# Designing a nanobody against a Listeria DUF1433 protein

The target is a DUF1433 domain-containing protein from Listeria, and the sequence used may represent just one domain of it. The site spans several strands and their adjoining loops, mixing hydrophobic side chains with hydroxyl groups and a few charges.

Target sequence: MKKHQEIIEKEAPRIEQFLKYNYNNINKLSFTHVKVSPMGIPYIEGFINNDENLFFSATIYDEHFENSISVPKDVSNWRKNEINKTVSEIQQQEKNKNP

Starting nanobody (VHH): DVQLVESGGGLVQAGGSLRVSCAASGRTDSIFLMGWFRQAPGKEREFVAAIDWSGGGTYYADSVKGRFTISRDSAKNTVYLQMNSLKPEDTAVYYCAAVVYSDTSSKYDRELEMYWGQGTQVTVSS

Structure prediction before any mutation:
Amino acid sequence: MKKHQEIIEKEAPRIEQFLKYNYNNINKLSFTHVKVSPMGIPYIEGFINNDENLFFSATIYDEHFENSISVPKDVSNWRKNEINKTVSEIQQQEKNKNP
Amino acid sequence: DVQLVESGGGLVQAGGSLRVSCAASGRTDSIFLMGWFRQAPGKEREFVAAIDWSGGGTYYADSVKGRFTISRDSAKNTVYLQMNSLKPEDTAVYYCAAVVYSDTSSKYDRELEMYWGQGTQVTVSS
């Protein structure tokens, strides 16, 4: 079983990439906890911009965070588009643009 | 509290399709995840699929990936499970489940509770 710090180190760059690509006004992320939901799905809690009221819960399915995040309404209002891109999609786009 | 009502179960031939639905009522503004488990006779209840209520991310057990699709209508507080390419081994009672933030949760300490429906029988004949 991976330690919580190792999970955060592995997944934090992916969560940051996702939030900054898909949302405006994302300056800094703080990661606080790694937990497992009652359905057995692990998730990472944290908050945005040094503001504990701008909390998030990012769920990890299979191996990595992709797109499954719960944010408060104020953060949802910052979304750039109707449909968010997944981390895999973002990374593929960056690969295509900067080979 | 949250109440969950399943519908749409039944008998279907192998290779066929079936859609089950689950409507949530009560403290639905606090839902974190909704999803489906199933239990076949003599087996433990197993995870089938789940959907994030806010983000819409989906999760599937390996045994159903590519065949089952979970979706939601958040205006109706309803989750759907579209089951295609059904096999006899999919025969089970399908239980709707919701993971909900507890009344005692705070912004800094999120506690989760789980609620279950009564289940709906899905039978796949060969």
């Amino acid at each position: 079983m991976k330690k919580h710090q190792e999970i955060i180190e592995k997944e934090a760059p992916r969560i940051e990439q996702f939030l900054k690509y898909n949302y405006n006004n994302i300056n800094k992320l703080s990661f606080t906890h790694v937990k497992v939901s009652p359905m057995g799905i692990p998730y990472i809690e944290g908050f945005i911009n040094n503001d504990e009221n701008l909390f998030f819960s990012a769920t990890i399915y299979d191996e990595h965070f992709e797109n499954s995040i719960s944010v408060p309404k104020d953060v949802s209002n910052w979304r750039k588009n109707e449909i968010n891109k997944t981390v895999s999609e973002i990374q593929q786009q960056e690969k295509n643009k900067n080979p | 509290d949250v109440q969950l009502v399943e519908s749409g179960g039944g008998l279907v031939q192998a290779g066929g399709s079936l859609r089950v639905s689950c409507a949530a009522s009560g403290r639905t503004d606090s839902i974190f995840l909704m999803g489906w488990f199933r239990q076949a006779p003599g087996k433990e209840r197993e995870f089938v699929a789940a959907i994030d209520w806010s983000g819409g991310g989906t999760y599937y057990a390996d045994s159903v990936k590519g065949r089952f699709t979970i979706s939601r209508d958040s205006a109706k507080n309803t989750v759907y499970l579209q089951m295609n390419s059904l096999k006899p081994e999919d025969t089970a009672v399908y239980y709707c489940a919701a993971v909900v933030y507890s009344d005692t949760s705070s912004k800094y300490d999120r506690e989760l509770e789980m609620y279950w429906g009564q289940g709906t029988q899905v039978t796949v004949s060969s």

Residues are numbered sequentially along each chain, without an antibody numbering scheme. All structures and outcomes are in silico predictions of binding, not measurements.

Initially, the binder's L33, F37, V99 and M114 gather around target M39, while CDR2 lies against target T59, Y61 and S68. Each step modifies the baseline, meaning the best design so far, and is compared with it.

## Step 1: V99->D + K107->T

These two CDR3 substitutions are expected to enhance affinity. Like the valine, D99 packs against target P38 and M39, but it also hydrogen-bonds to target S37 and the M39 backbone. T107 gives up the lysine's hydrogen bond to target N53 and only grazes target E52.

The carboxylate plausibly helps by satisfying donors on this loop, although neither change is tested alone. Both enter the baseline.

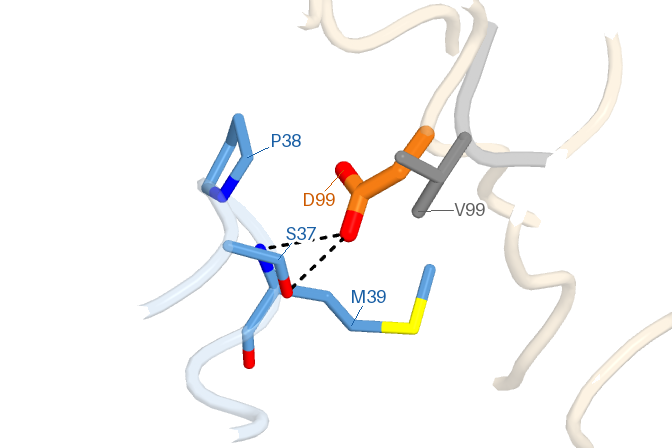
V99->D beside target S37, P38 and M39, with the old side chain gray, the new one orange and target residues blue. Dashes in these pictures mark polar contacts in a single prediction; only those that persist from model to model count as bonds in the text.

## Step 2: T107->L

The prediction is essentially unchanged. Threonine brushes target E52 and leucine brushes target N53, so this CDR3 position seems too peripheral for extra hydrophobic surface to matter. T107 stays.

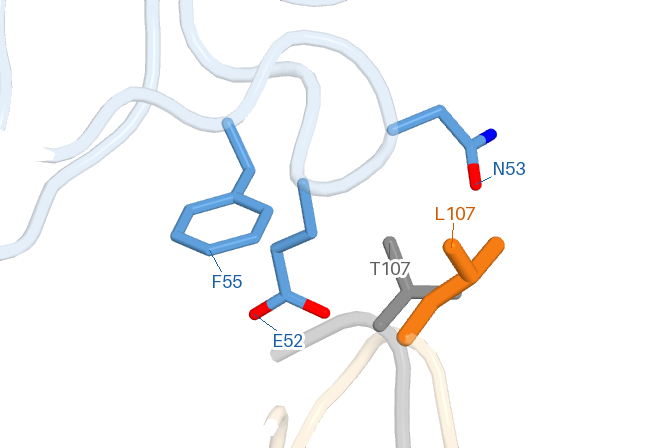
T107->L near target E52, N53 and F55.

## Step 3: D52->Y + L112->K

This variant is a poorer predicted binder. In CDR2, Y52 trades the aspartate's hydrogen bond to target T59 for broader packing on T59, S68 and I69 and a bond to the S70 backbone. In CDR3, K112 loses contact with target S37 but gains a hydrogen bond to Y43 and a salt bridge with E45.

Elsewhere, binder Y101 loses its bond to target S57, and binder R110 its backbone bond to target K35. The new contacts may come at the expense of the overall fit. Neither substitution is kept.

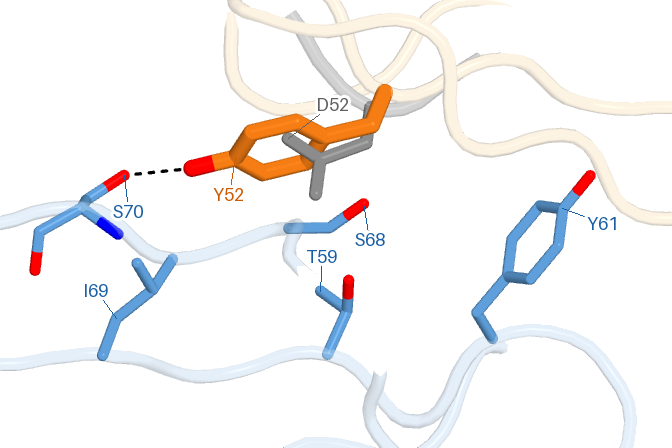
D52->Y among target T59, Y61, S68, I69 and S70.

## Step 4: D52->L

The modelled interface improves. Leucine cannot make the aspartate's hydrogen bond to target T59, but it packs on target I69 as well as S68, and binder S54 gains a bond to the I69 backbone. A moderately sized aliphatic group probably suits this strand better than a charge that must shed water. L52 is carried forward.

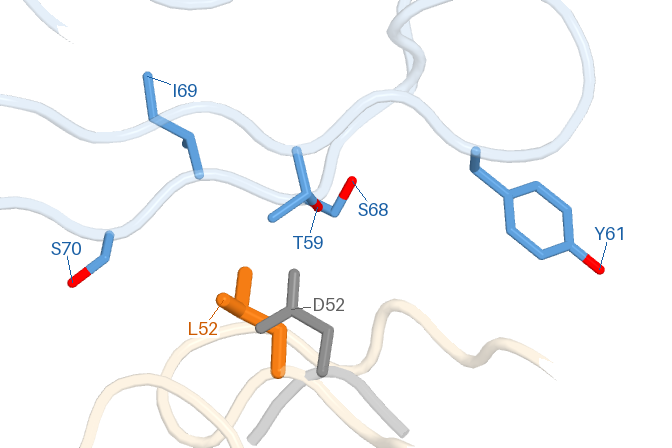
D52->L among target T59, Y61, S68, I69 and S70.

## Step 5: S54->N + Y108->F

Predicted affinity holds about level. In CDR2, N54 loses the serine's bond to the target I69 backbone and its packing on S70, barely reaching either residue. In CDR3, F108 packs on target E52, which the tyrosine only skims along with H33. The effects may offset each other, or both may be small. The baseline stands.

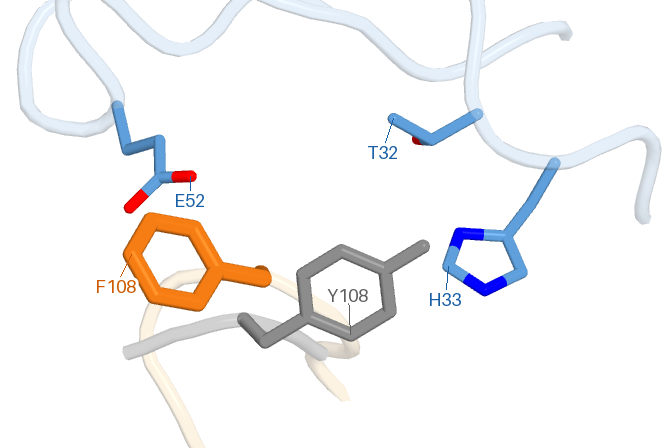
Y108->F near target T32, H33 and E52.

## Step 6: R110->Q

The design neither gains nor loses appreciably in the prediction. Like arginine, glutamine at this CDR3 position packs on target F55 and bonds through the backbone to K35, suggesting that the positive charge is dispensable. New contacts elsewhere, including a salt bridge from binder K65 to target D62, bring no net benefit. R110 remains.

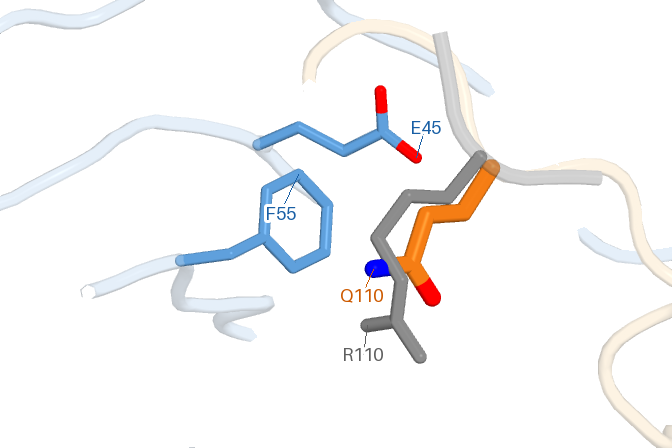
R110->Q near target E45 and F55.

## Step 7: G55->A + Y59->T

This CDR2 pair comes out ahead in the prediction. A55 lightly touches target I69, where glycine has no steady contact. The binder's new T59 still packs on target Y61 but gives up the tyrosine's packing on target I41 and hydrogen bond to target T59.

Binder L52 and G57 now form backbone hydrogen bonds to target Y61, and the K65 salt bridge to target D62 appears, while binder S54 loses its bond to target I69. Removing the bulky ring may let CDR2 settle against Y61, though alanine could also contribute. Both substitutions are kept.

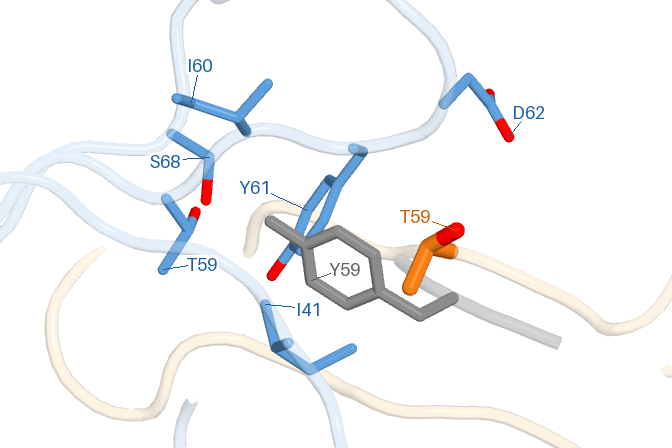
Y59->T near target I41, T59, Y61, D62 and S68.

## Step 8: G57->S + Y108->S

The result is a better predicted binder. In CDR2, the binder's S57 preserves the backbone bond to target Y61 and adds packing and a hydrogen bond with target S68. In CDR3, S108 surrenders the hydrogen bond and packing that tyrosine makes with target E52 in this baseline.

The new hydroxyl beside S68 is the likelier source of the gain, but the pair is not separated. Both join the baseline.

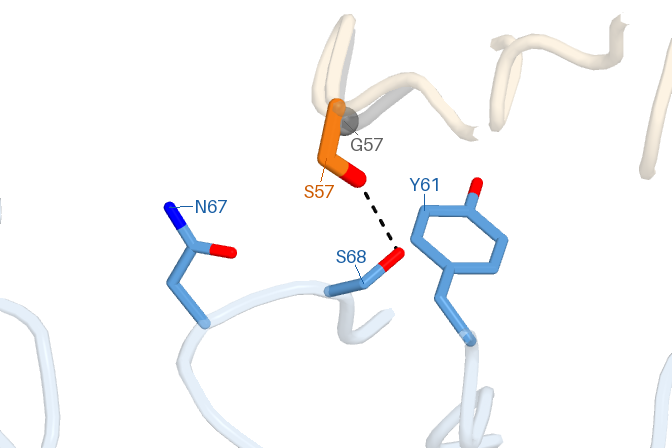
G57->S beside target Y61, N67 and S68.

## Step 9: S57->Q + R110->F

These substitutions are expected to reduce affinity. Q57 still packs on target S68 and reaches N67, bonding to its backbone, but loses the serine's bonds to target Y61 and S68. F110 retains the arginine's contacts with target K35 and F55. The contacts suggest that glutamine is too long here, although a cost from phenylalanine cannot be excluded. Neither is adopted.

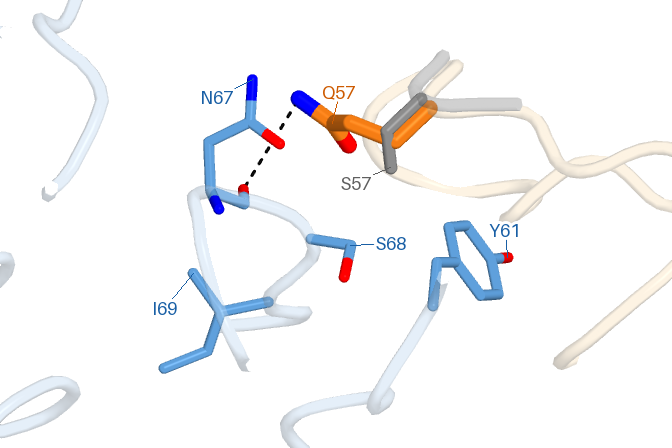
S57->Q beside target Y61, N67, S68 and I69.

## Step 10: T107->S + M114->I

The modelled interface is about as good as before. Binder position 107 remains at the fringe, near target E52, and I114 packs on target P38 and M39 just as methionine does. Either hydrophobic side chain appears adequate to cover this loop. The baseline is unchanged.

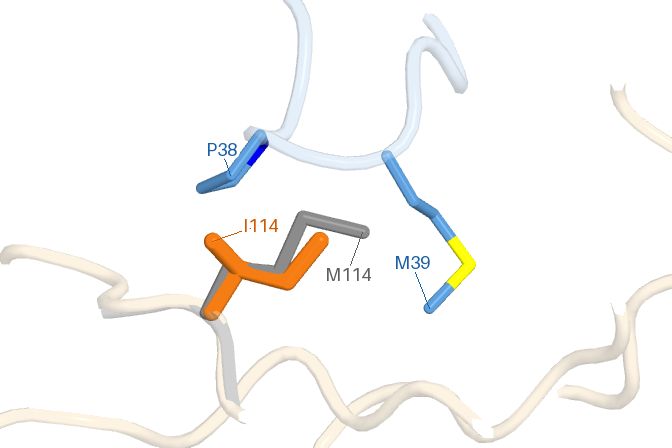
M114->I against target P38 and M39.

## Step 11: Y101->S

This CDR3 substitution leaves predicted affinity much the same. Serine loses the tyrosine's hydrogen bond to target S57 and finds no steady partner, while binder R110 gains a backbone bond to target E45. The lost bond seems either minor or replaceable. Y101 stays.

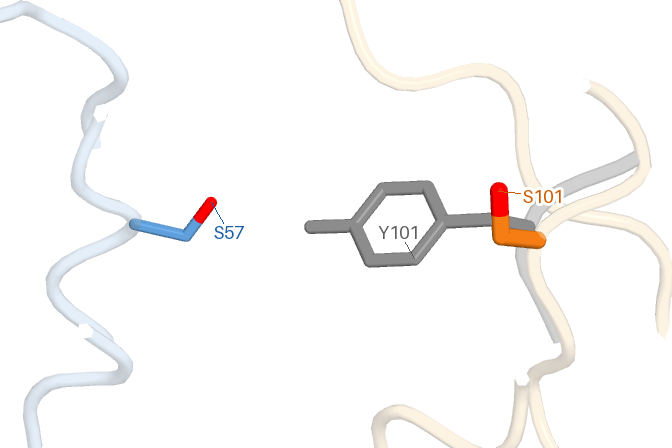
Y101->S near target S57.

## Step 12: T59->R

The modelled interface deteriorates. Arginine packs on target Y61, as threonine does, but forms no salt bridge with nearby target D62, and binder S57 loses its hydrogen bond to target S68. The long side chain probably disturbs the seating of CDR2, so threonine is retained.

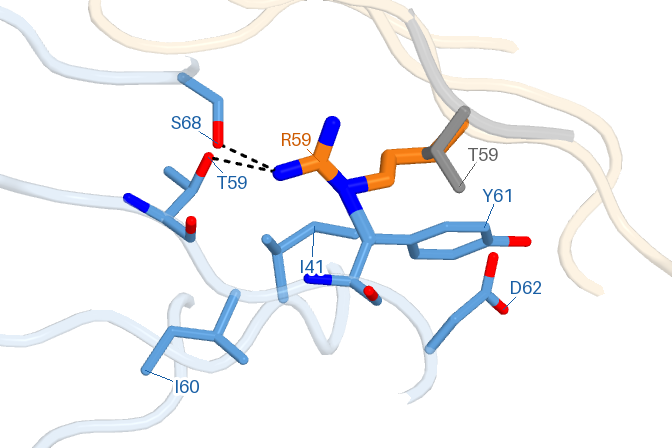
T59->R near target I41, T59, Y61, D62 and S68.

## Step 13: L52->F

The variant falls far behind in the prediction. Phenylalanine keeps the leucine's contacts and extends its packing to target T59, Y61 and S70. Its neighbours pay for this: binder S54 loses a hydrogen bond to target S70, and binder S57 loses its backbone bond to target Y61 and its packing on S68.

The ring likely wedges the loop out of place, which would also fit the tyrosine result in step 3. Touching more residues need not mean fitting better. L52 stays.

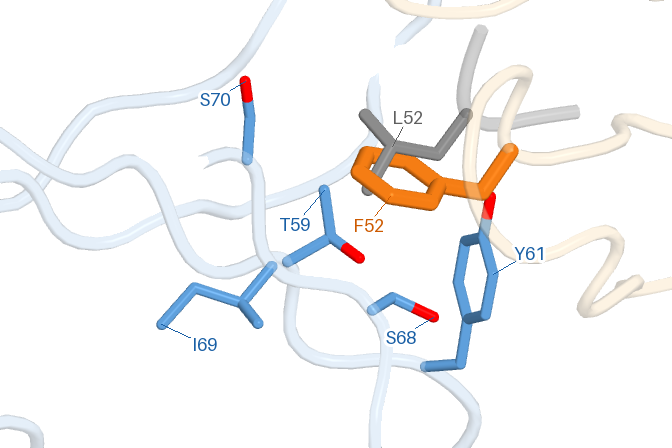
L52->F among target T59, Y61, S68, I69 and S70.

## Step 14: T59->Y + S105->Y

This design is a poorer predicted binder. The restored Y59 regains its contacts with target I41 and T59, but binder L52 and S57 lose their backbone bonds to target Y61, and binder S54 shifts its bond from target S70 to I69. CDR3 position 105 has no steady target contact with either side chain.

This largely reverses the rearrangement of step 7 and supports the inference that binder position 59 should be small, though Y105 could act indirectly. Both changes are discarded.

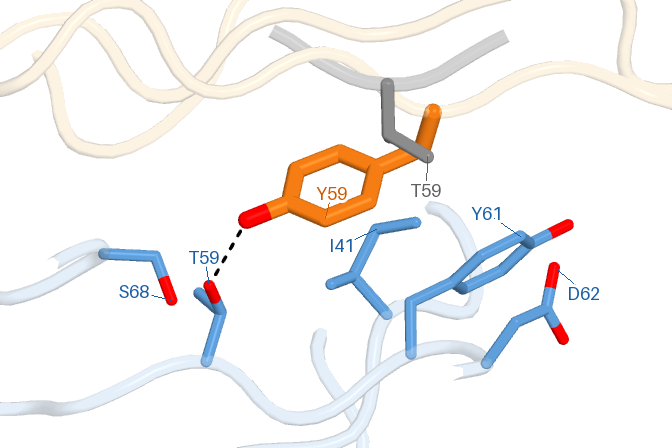
T59->Y near target I41, T59, Y61, D62 and S68.

## Step 15: T58->I + D99->K

The pair is expected to reduce affinity sharply. No reliable bound arrangement emerges, so the new contacts cannot be read. In the baseline, CDR2 residue T58 only brushes target Y61, whereas D99 bonds to target S37 and the M39 backbone. Lysine cannot accept hydrogen bonds as a carboxylate does, making it the more likely cause, but that remains an inference. Neither change is kept.

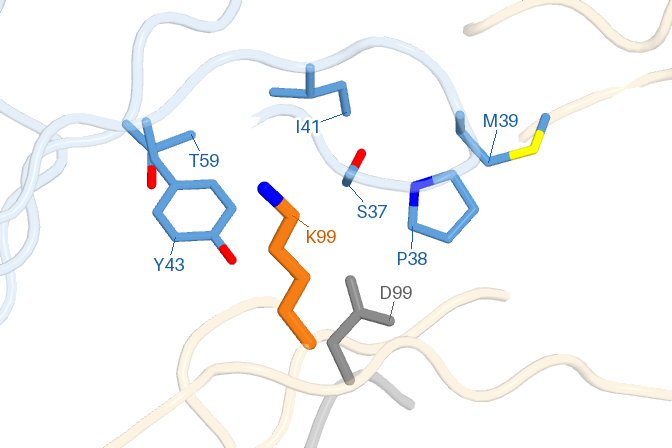
D99->K with target S37, P38, M39, I41, Y43 and T59.

## Step 16: L33->R

The modelled interface deteriorates greatly. At this CDR1 position, arginine still packs on target M39 and I41 and adds a hydrogen bond to target T59. However, binder F32 loses its packing on target Y43 and T59, and binder D99 its packing on target P38. A long, charged side chain probably fits poorly in this hydrophobic patch and displaces its neighbours. L33 is retained.

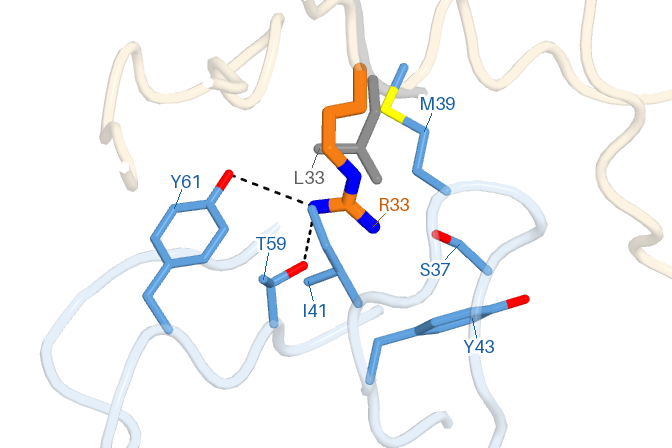
L33->R among target S37, M39, I41, Y43, T59 and Y61.

## What the target wants from a binder

The best design is the one from step 8, carrying D52->L + G55->A + G57->S + Y59->T + V99->D + K107->T + Y108->S. It is a far better predicted binder than the starting nanobody, and its interface is modelled with confidence.

Final sequence: DVQLVESGGGLVQAGGSLRVSCAASGRTDSIFLMGWFRQAPGKEREFVAAILWSAGSTTYADSVKGRFTISRDSAKNTVYLQMNSLKPEDTAVYYCAADVYSDTSSTSDRELEMYWGQGTQVTVSS

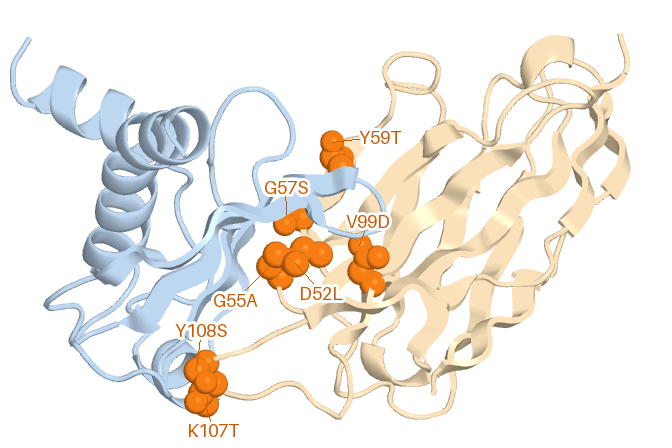
The final complex, with the target pale blue, the binder pale orange and side chains that differ from the start as orange spheres.

Around target P38, M39, I41 and Y43, the predictions favor hydrophobic cover, supplied by binder F32, L33, F37, F47, L112 and either methionine or isoleucine at 114. Within that cover, binder D99 offers a short acceptor for target S37 and the M39 backbone.

Along target Y61 and S68 to S70, they favor a compact CDR2: leucine at 52, serine at 57 and threonine at 59, with backbone hydrogen bonds to Y61. Binder positions 101, 107 and 108 appear more tolerant, and 110 accepts glutamine as readily as arginine.

The predictions argue against an aromatic ring at binder position 52 and against arginine at 33 or 59. On evidence from paired substitutions, tyrosine at 59, glutamine at 57 and lysine at 99 or 112 are also best avoided. Throughout, a side chain that leaves its neighbours' contacts intact tends to fare better in the models than a larger one that adds contacts at their expense.